# Redesigning a helical minibinder against the toxin YhaV

The surface of YhaV covered by this binder combined a helical face, a stretch of strand near the N-terminus and loops from both ends of the chain. It offered hydrophobic side chains interspersed with charged ones, along with exposed backbone groups.

Target sequence: MSEPPNQKPFAEVNGWRLFLHDSFRGDYARLRDEVAQLKTADAENYVSHPKAKLFKRITDIISIEVPADPNAAAYQLGNTMGSAHRHWRRAKFLQRFRLFYRFDSKTKMIIYVWVNDENTLRKAGSKTDPYAVFKGRLGKGDPPTDWDDLLKGISYPQTPRTEPQPG

Starting binder sequence: DEEKEEIKNIIDEYITIFKIFLGDEDPDFRELKKLLKKDDKESQKKAIEVAQKMIDEKDLEESDRELLEILLNSLKKLFKQQ

Predicted structure:
Amino acid sequence: MSEPPNQKPFAEVNGWRLFLHDSFRGDYARLRDEVAQLKTADAENYVSHPKAKLFKRITDIISIEVPADPNAAAYQLGNTMGSAHRHWRRAKFLQRFRLFYRFDSKTKMIIYVWVNDENTLRKAGSKTDPYAVFKGRLGKGDPPTDWDDLLKGISYPQTPRTEPQPG
Amino acid sequence: DEEKEEIKNIIDEYITIFKIFLGDEDPDFRELKKLLKKDDKESQKKAIEVAQKMIDEKDLEESDRELLEILLNSLKKLFKQQ
Repeated sequence: MSEPPNQKPFAEVNGWRLFLHDSFRGDYARLRDEVAQLKTADAENYVSHPKAKLFKRITDIISIEVPADPNAAAYQLGNTMGSAHRHWRRAKFLQRFRLFYRFDSKTKMIIYVWVNDENTLRKAGSKTDPYAVFKGRLGKGDPPTDWDDLLKGISYPQTPRTEPQPG
Repeated sequence: DEEKEEIKNIIDEYITIFKIFLGDEDPDFRELKKLLKKDDKESQKKAIEVAQKMIDEKDLEESDRELLEILLNSLKKLFKQQ
């Protein structure tokens, strides 16, 4: 019997509760921490760094754009990864990046699961194409496809962060 | 107490995002960080006030201001649920 997770969303927007899946949370935290370090090292120019631009776009997508309408036609995957994966959604950004998520209107939850990086940029037919890579990850169960299994993967890390801490 | 630890983790994530967009050289940011690390209701209320002041005063791009307002509102909800 599946139960909704008792985890806190990282934000609530337009009635949607927003979550980062374990498959994604570490990557996002590392990117965020790198951008914080870039700002510390060069507060005037860090915004021009590719990672700062990537972080800004990902953060806007997950906090503002997708929660405005997670079922929008622009996010629908169609047959890109085959008919078995049509329930996945993805946001396209910065030409060659894809951010993948699922949502459930009954529970008003959005779960962000993966974004590709500079080693897996969009290139049709390539083994490193983000759709090929994500399909391979789904085949290994990371992330799982089943909604209840996705819910089990919503947690917060217990490891220390590399960013400056108070005290 | 797993719930308290989860809340602390969320607050730490917010502090890092606030640092990126508001800056950590500002005395108000240092005060905000100190207040967010405390558990009492008075400190939480003051933290919200300091954060809102910084968002209002800083010359932010529209999407940056919208992001920070979203996070601040989510933080308010988190504090009320305690």

The 82-residue binder met this surface with its first and fourth helices. All structures and outcomes here were computed, with no affinity measurements behind them. Each variant was made from, and compared with, the best design so far, called the baseline. Mutations always refer to the binder, and YhaV residues are marked as the target's.

## E57D

Glu57, in helix 3, had no stable contact with the target. Shortening it to aspartate made the variant score far below the starting design, with no reliable binding pose. The contacts did not explain this, although aspartate's weaker preference for helices may have mattered.

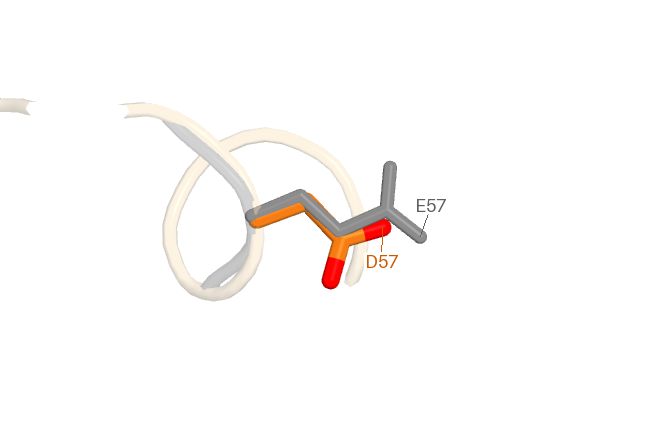
E57D, with no target residue nearby; close-ups show old side chains in gray, new ones in orange and target residues in blue. Throughout, dashed lines are the polar contacts of just the one model drawn; a bond that most other predictions lack is treated as absent in the text.

## E3M, N9S, E13F and K33H

In helix 1, Glu3 formed a salt bridge with target Lys8, while Asn9 and Glu13 lay against target Tyr156. Lys33, in helix 2, had no lasting partner. The modelled interface deteriorated sharply, and the binder could not be placed with confidence. Removing several polar groups together may have loosened helix 1's hold.

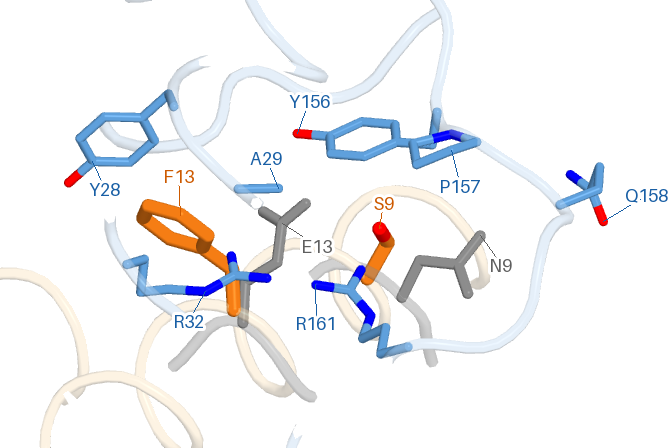
E13F and N9S near target Arg32, Tyr156 and Pro157.

## E6Q, N9F, K19S and E66K

Glu6 touched target Gln7, Lys8 and Tyr156, and Asn9 hydrogen-bonded to the backbone of target Pro157. Lys19 hydrogen-bonded to target Thr40, while Glu66, in helix 4, rested on target Ile64. Together, the mutations were expected to enhance affinity, and the variant became the baseline.

The binder shifted. Gln6 met target Pro9, Phe9 grazed target Pro9 and Phe10, Ser19 made a backbone hydrogen bond with target Lys39, and Lys66 stayed on target Ile64. New packing of Ile10 on target Phe10 and Ile17 on target Thr59 may have helped, but no single mutation could be credited.

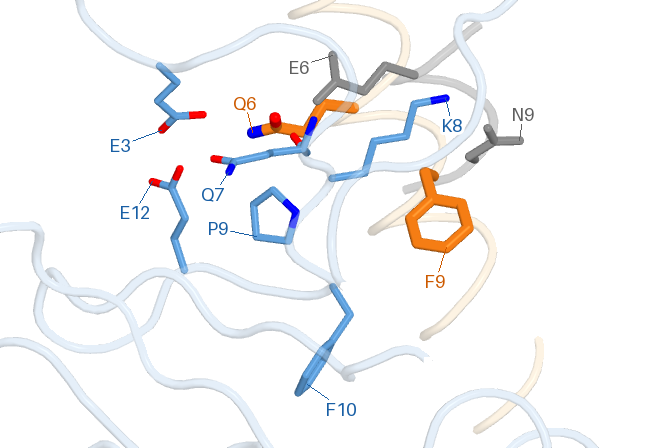
E6Q and N9F beside target Lys8, Pro9 and Phe10.

## E2D, L67F, I70Y and K77M

Glu2 only brushed the target. Along helix 4, Leu67 sat against target Thr59 and Ile64, Ile70 touched target Val13 and Ser63, and Lys77 paired with target Glu12. The variant scored far below the baseline and had no dependable pose. Two aromatic rings may have crowded a surface previously fitted by smaller aliphatic groups.

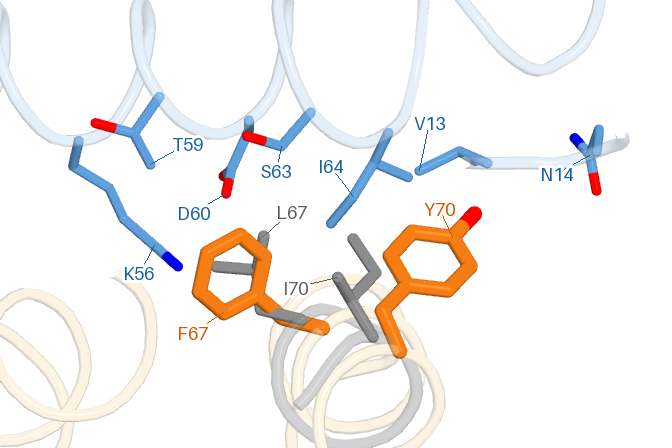
L67F and I70Y near target Val13, Thr59, Ser63 and Ile64.

## I10L and I20E

Ile10 lay on target Phe10 and Ala11, while Ile20 nestled against target Ala36 and Phe55. These mutations were expected to reduce affinity greatly, and no convincing complex emerged. Glutamate was the likelier cause, since burying a charge against nonpolar groups is costly, but its effect was not isolated.

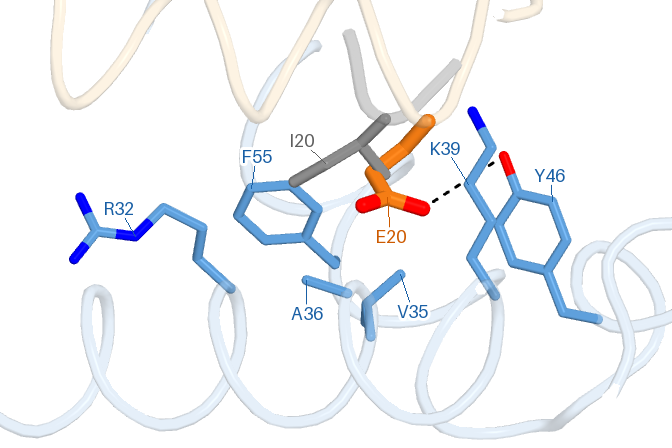
I20E among target Val35, Ala36, Tyr46 and Phe55.

## I20R

Here Ile20, with its packing on target Ala36 and Phe55, was replaced alone. The modelled interface deteriorated severely, again leaving the pose uncertain. Both charges had now fared badly at this position, suggesting a need for a hydrophobic side chain.

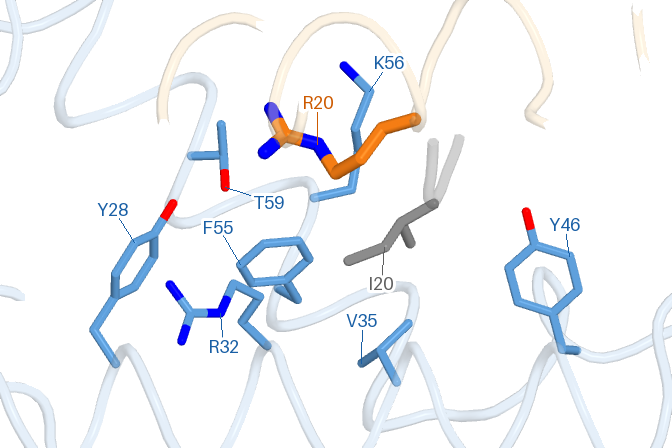
I20R near target Arg32, Val35, Tyr46 and Phe55.

## I7T and I15V

Neither of these helix 1 isoleucines touched the target consistently. The variant scored above the baseline and replaced it. Thr7 and Val15 also lacked steady partners, but binder Asp24 gained a salt bridge with target Lys39. Any benefit was presumably indirect.

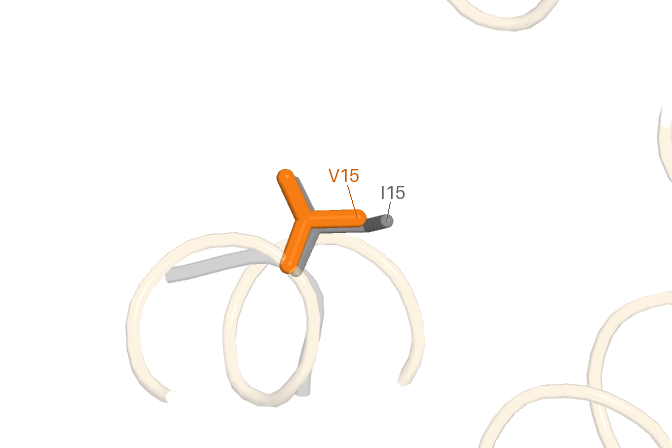
I15V, with no target residue close enough to show.

## Q81E

Gln81, near the end of helix 4, had no persistent target contact in this baseline. Glutamate there was expected to reduce affinity. It found no partner either, and binder Glu13 lost a salt bridge with target Arg32, a distant change with no clear link to the mutation.

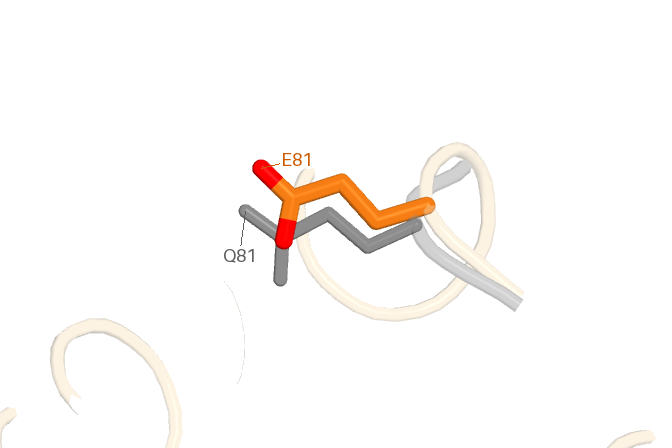
Q81E, with no target residue in range.

## I10L, G23E and L67F

Ile10 contacted target Phe10 and Ala11, the loop residue Gly23 skimmed target Lys39, and Leu67 touched target Thr59 and Ile64. The variant scored far below the baseline. Leu10 kept only target Phe10, Glu23 still barely reached target Lys39, and Phe67 exchanged target Ile64 for target Ser63. Poorer hydrophobic fit was a plausible cause.

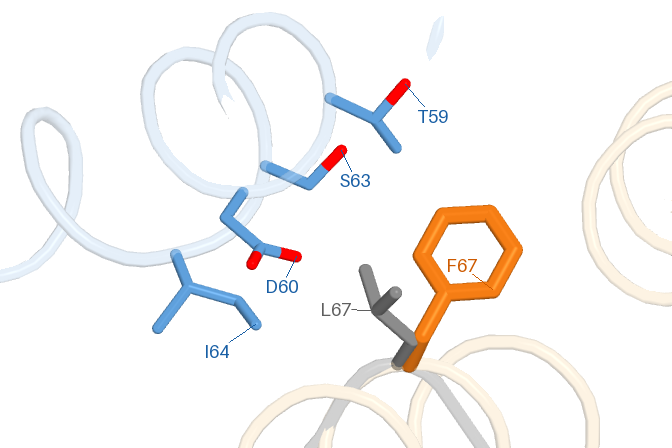
L67F beside target Thr59, Asp60, Ser63 and Ile64.

## E61P

Glu61 occupied a loop and made no regular target contact. With proline, the variant scored about level with the baseline, which was retained. Pro61 was similarly unengaged. The salt bridge between binder Asp24 and target Lys39 disappeared, suggesting that it contributed little.

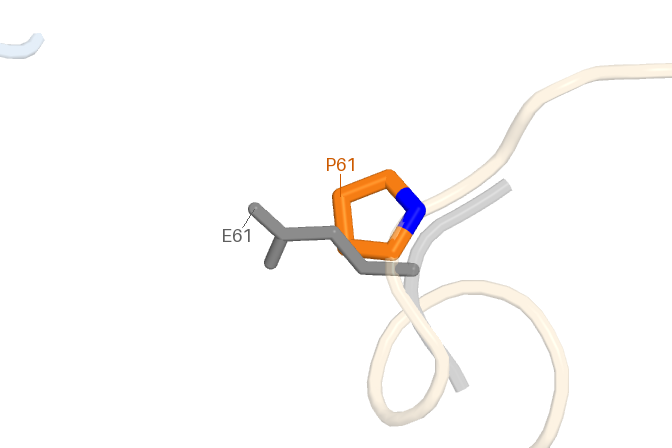
E61P, with no neighboring target residue to draw.

## K77E

Lys77, in helix 4, formed a salt bridge with target Glu12. On reversal of its charge, the modelled interface improved greatly, and this variant became the baseline.

Glu77 had no steady partner, but the binder moved. Glu3 regained its salt bridge with target Lys8, and Gln6 hydrogen-bonded to that lysine's backbone. The old charge pair may have held the binder in a less favorable position, so a salt bridge need not be worth preserving.

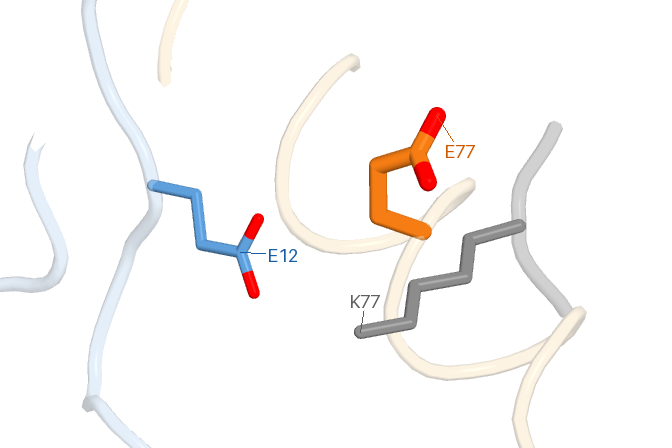
K77E and target Glu12.

## F21I

Phe21, in helix 1, leaned on target Phe55 and Lys56. Isoleucine left predicted affinity essentially unchanged and was not kept. Ile21 retained only target Lys56, while a shift in pose moved binder Phe9 from target Tyr156 and Pro157 to target Leu20 and Tyr28. The new packing may have offset the losses.

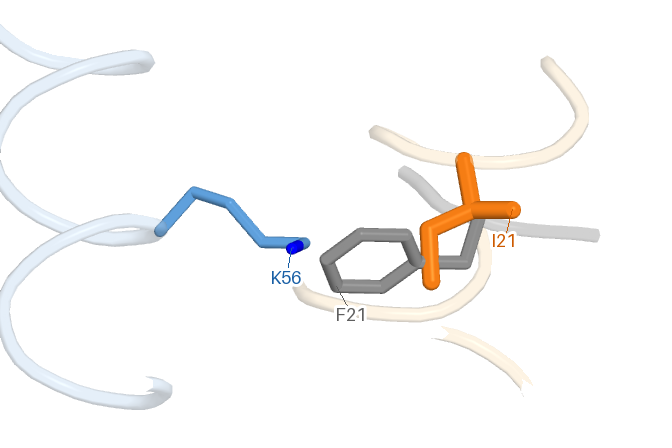
F21I next to target Lys56.

## E5K, K66P, S74A and Q81E

Glu5 grazed target Gln158, and Lys66 rested on target Ile64. Ser74 touched target Ala11 and hydrogen-bonded to the backbone of target Glu12, while Gln81 now hydrogen-bonded to target Lys8. The modelled interface deteriorated markedly. In the altered pose, only Pro66 of the new residues kept its contact. Lost hydrogen bonds and proline's tendency to distort helices could both have contributed.

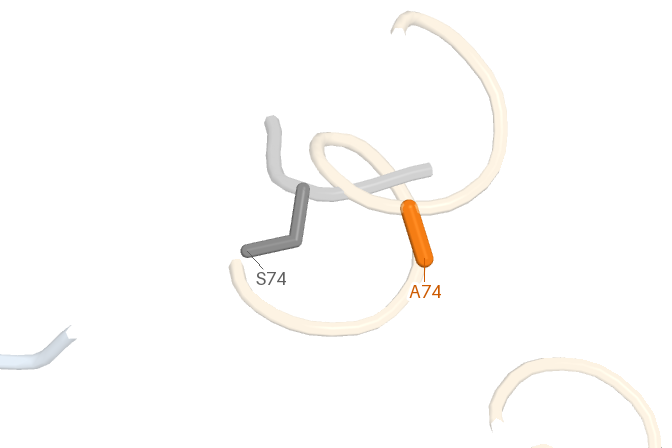
S74A, with no target residue near enough to appear.

## Y14Q, F18L and D64N

Tyr14 packed against target Phe10 and hydrogen-bonded to its backbone. Phe18 had no stable partner, and Asp64, in helix 4, paired with target Lys56. The variant scored above the baseline and was carried forward.

Gln14 preserved the backbone hydrogen bond, Asn64 hydrogen-bonded to target Lys56, and Leu18 remained unengaged. Binder Ile10 gained target Phe10, and Ile17 moved onto target Tyr28 and Phe55. Smaller neighbors may have let these isoleucines settle against the aromatic rings.

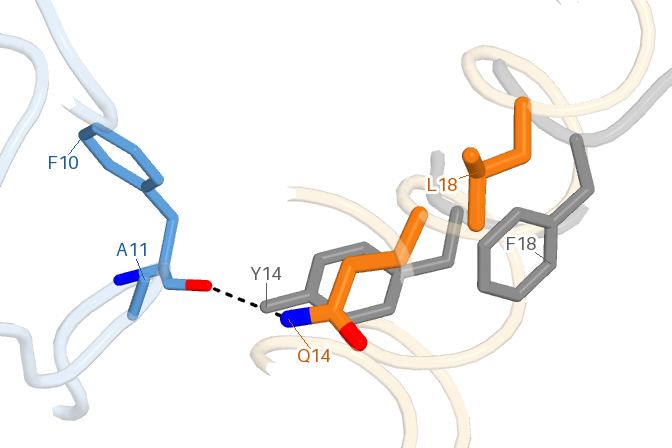
Y14Q and F18L with target Phe10 and Ala11.

## E2Q, E13V and L67W

Glu2 brushed target Gln158, Glu13 formed a salt bridge with target Arg32, and Leu67 lay on target Thr59 and Ile64. These mutations were expected to reduce affinity substantially. Gln2 and Val13 made no lasting contacts, and Trp67, like phenylalanine earlier, traded target Ile64 for target Ser63. The missing salt bridge or the bulky ring could have been responsible.

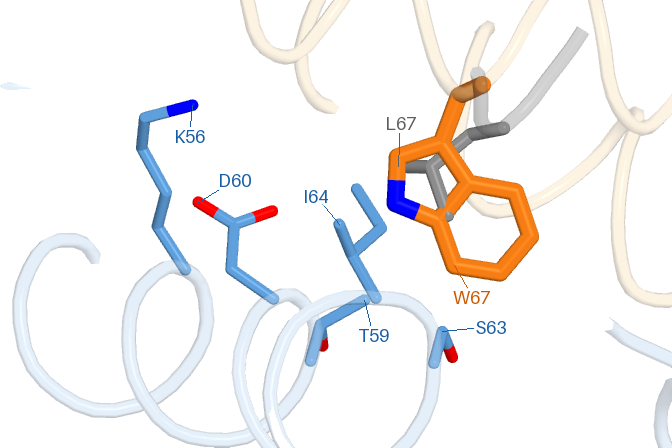
L67W near target Lys56, Thr59, Ser63 and Ile64.

## E61Q

Glu61 now lightly touched target Lys56 from its loop. The glutamine variant scored about the same, so the baseline stood. Gln61 kept the marginal contact, consistent with a tolerant position at the rim.

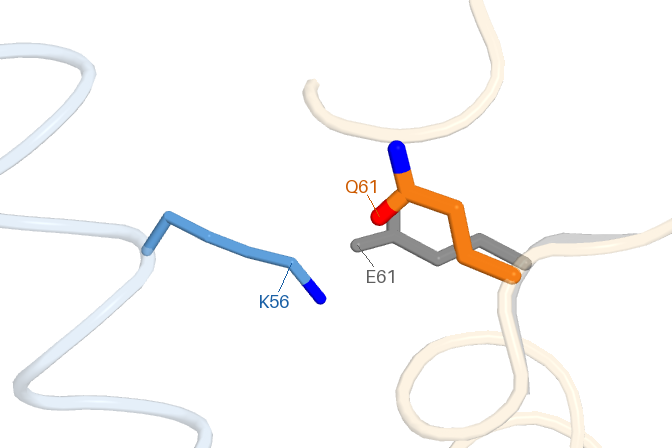
E61Q beside target Lys56.

## F9Q, S63A, L67N and I70V

Phe9 packed against target Tyr156 and Pro157. In helix 4, Ser63 hydrogen-bonded to target Lys56, Leu67 contacted target Thr59 and Ile64, and Ile70 touched target Val13. The variant scored far below the baseline, without a credible pose. Stripping hydrophobic surface from both binding helices probably cost too much.

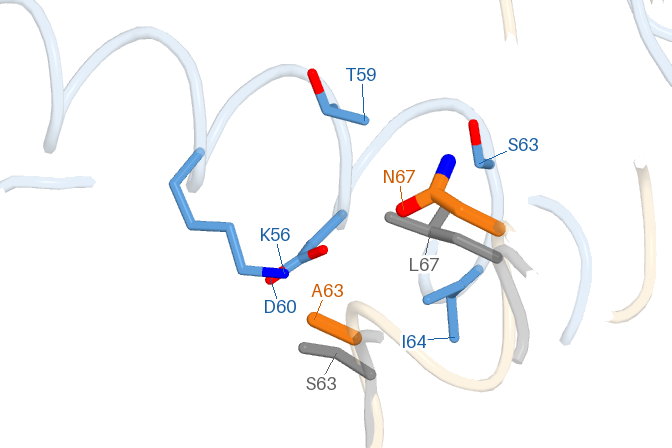
L67N and S63A near target Lys56, Thr59 and Ile64.

## What the predictions favored on YhaV

The best design was the Y14Q, F18L and D64N variant, which also carried E6Q, I7T, N9F, I15V, K19S, E66K and K77E. It scored far above the start, with a confidently modelled interface.

Final binder sequence: DEEKEQTKFIIDEQVTILSIFLGDEDPDFRELKKLLKKDDKESQKKAIEVAQKMIDEKDLEESNRKLLEILLNSLKELFKQQ

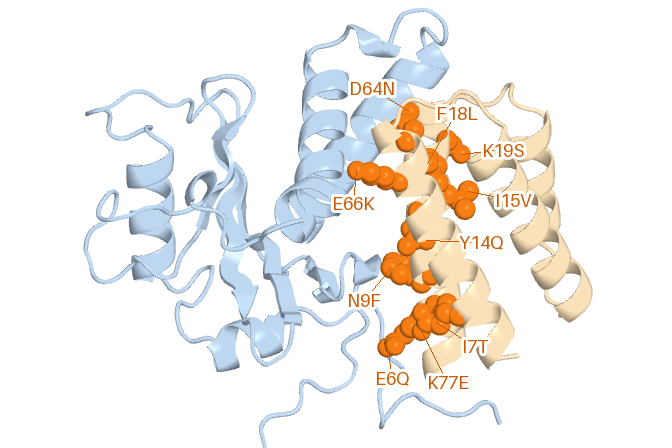
The final complex, with YhaV in pale blue, the binder in pale orange and side chains changed from the start as orange spheres.

The predictions favored a hydrophobic strip along helix 1: Phe9 on target Tyr156 and Pro157, Ile10 on target Phe10, and Ile17, Ile20 and Phe21 around target Phe55. Position 21 also accepted isoleucine. On helix 4, they favored the medium-sized aliphatic Leu67 and Ile70, against target Thr59, Ile64 and Val13.

Polar groups completed the fit. Gln14 hydrogen-bonded to the backbone of target Phe10, Ser63 and Asn64 engaged target Lys56, and Glu13 paired with target Arg32. Glutamate was strongly preferred to lysine at position 77, where it ultimately paired with target Lys8.

The changes to avoid were a charge at position 20 and, for less evident reasons, E57D and Q81E. Aromatic or polar residues at position 67 and leucine at position 10 were also disfavored, although they were only tested alongside other mutations.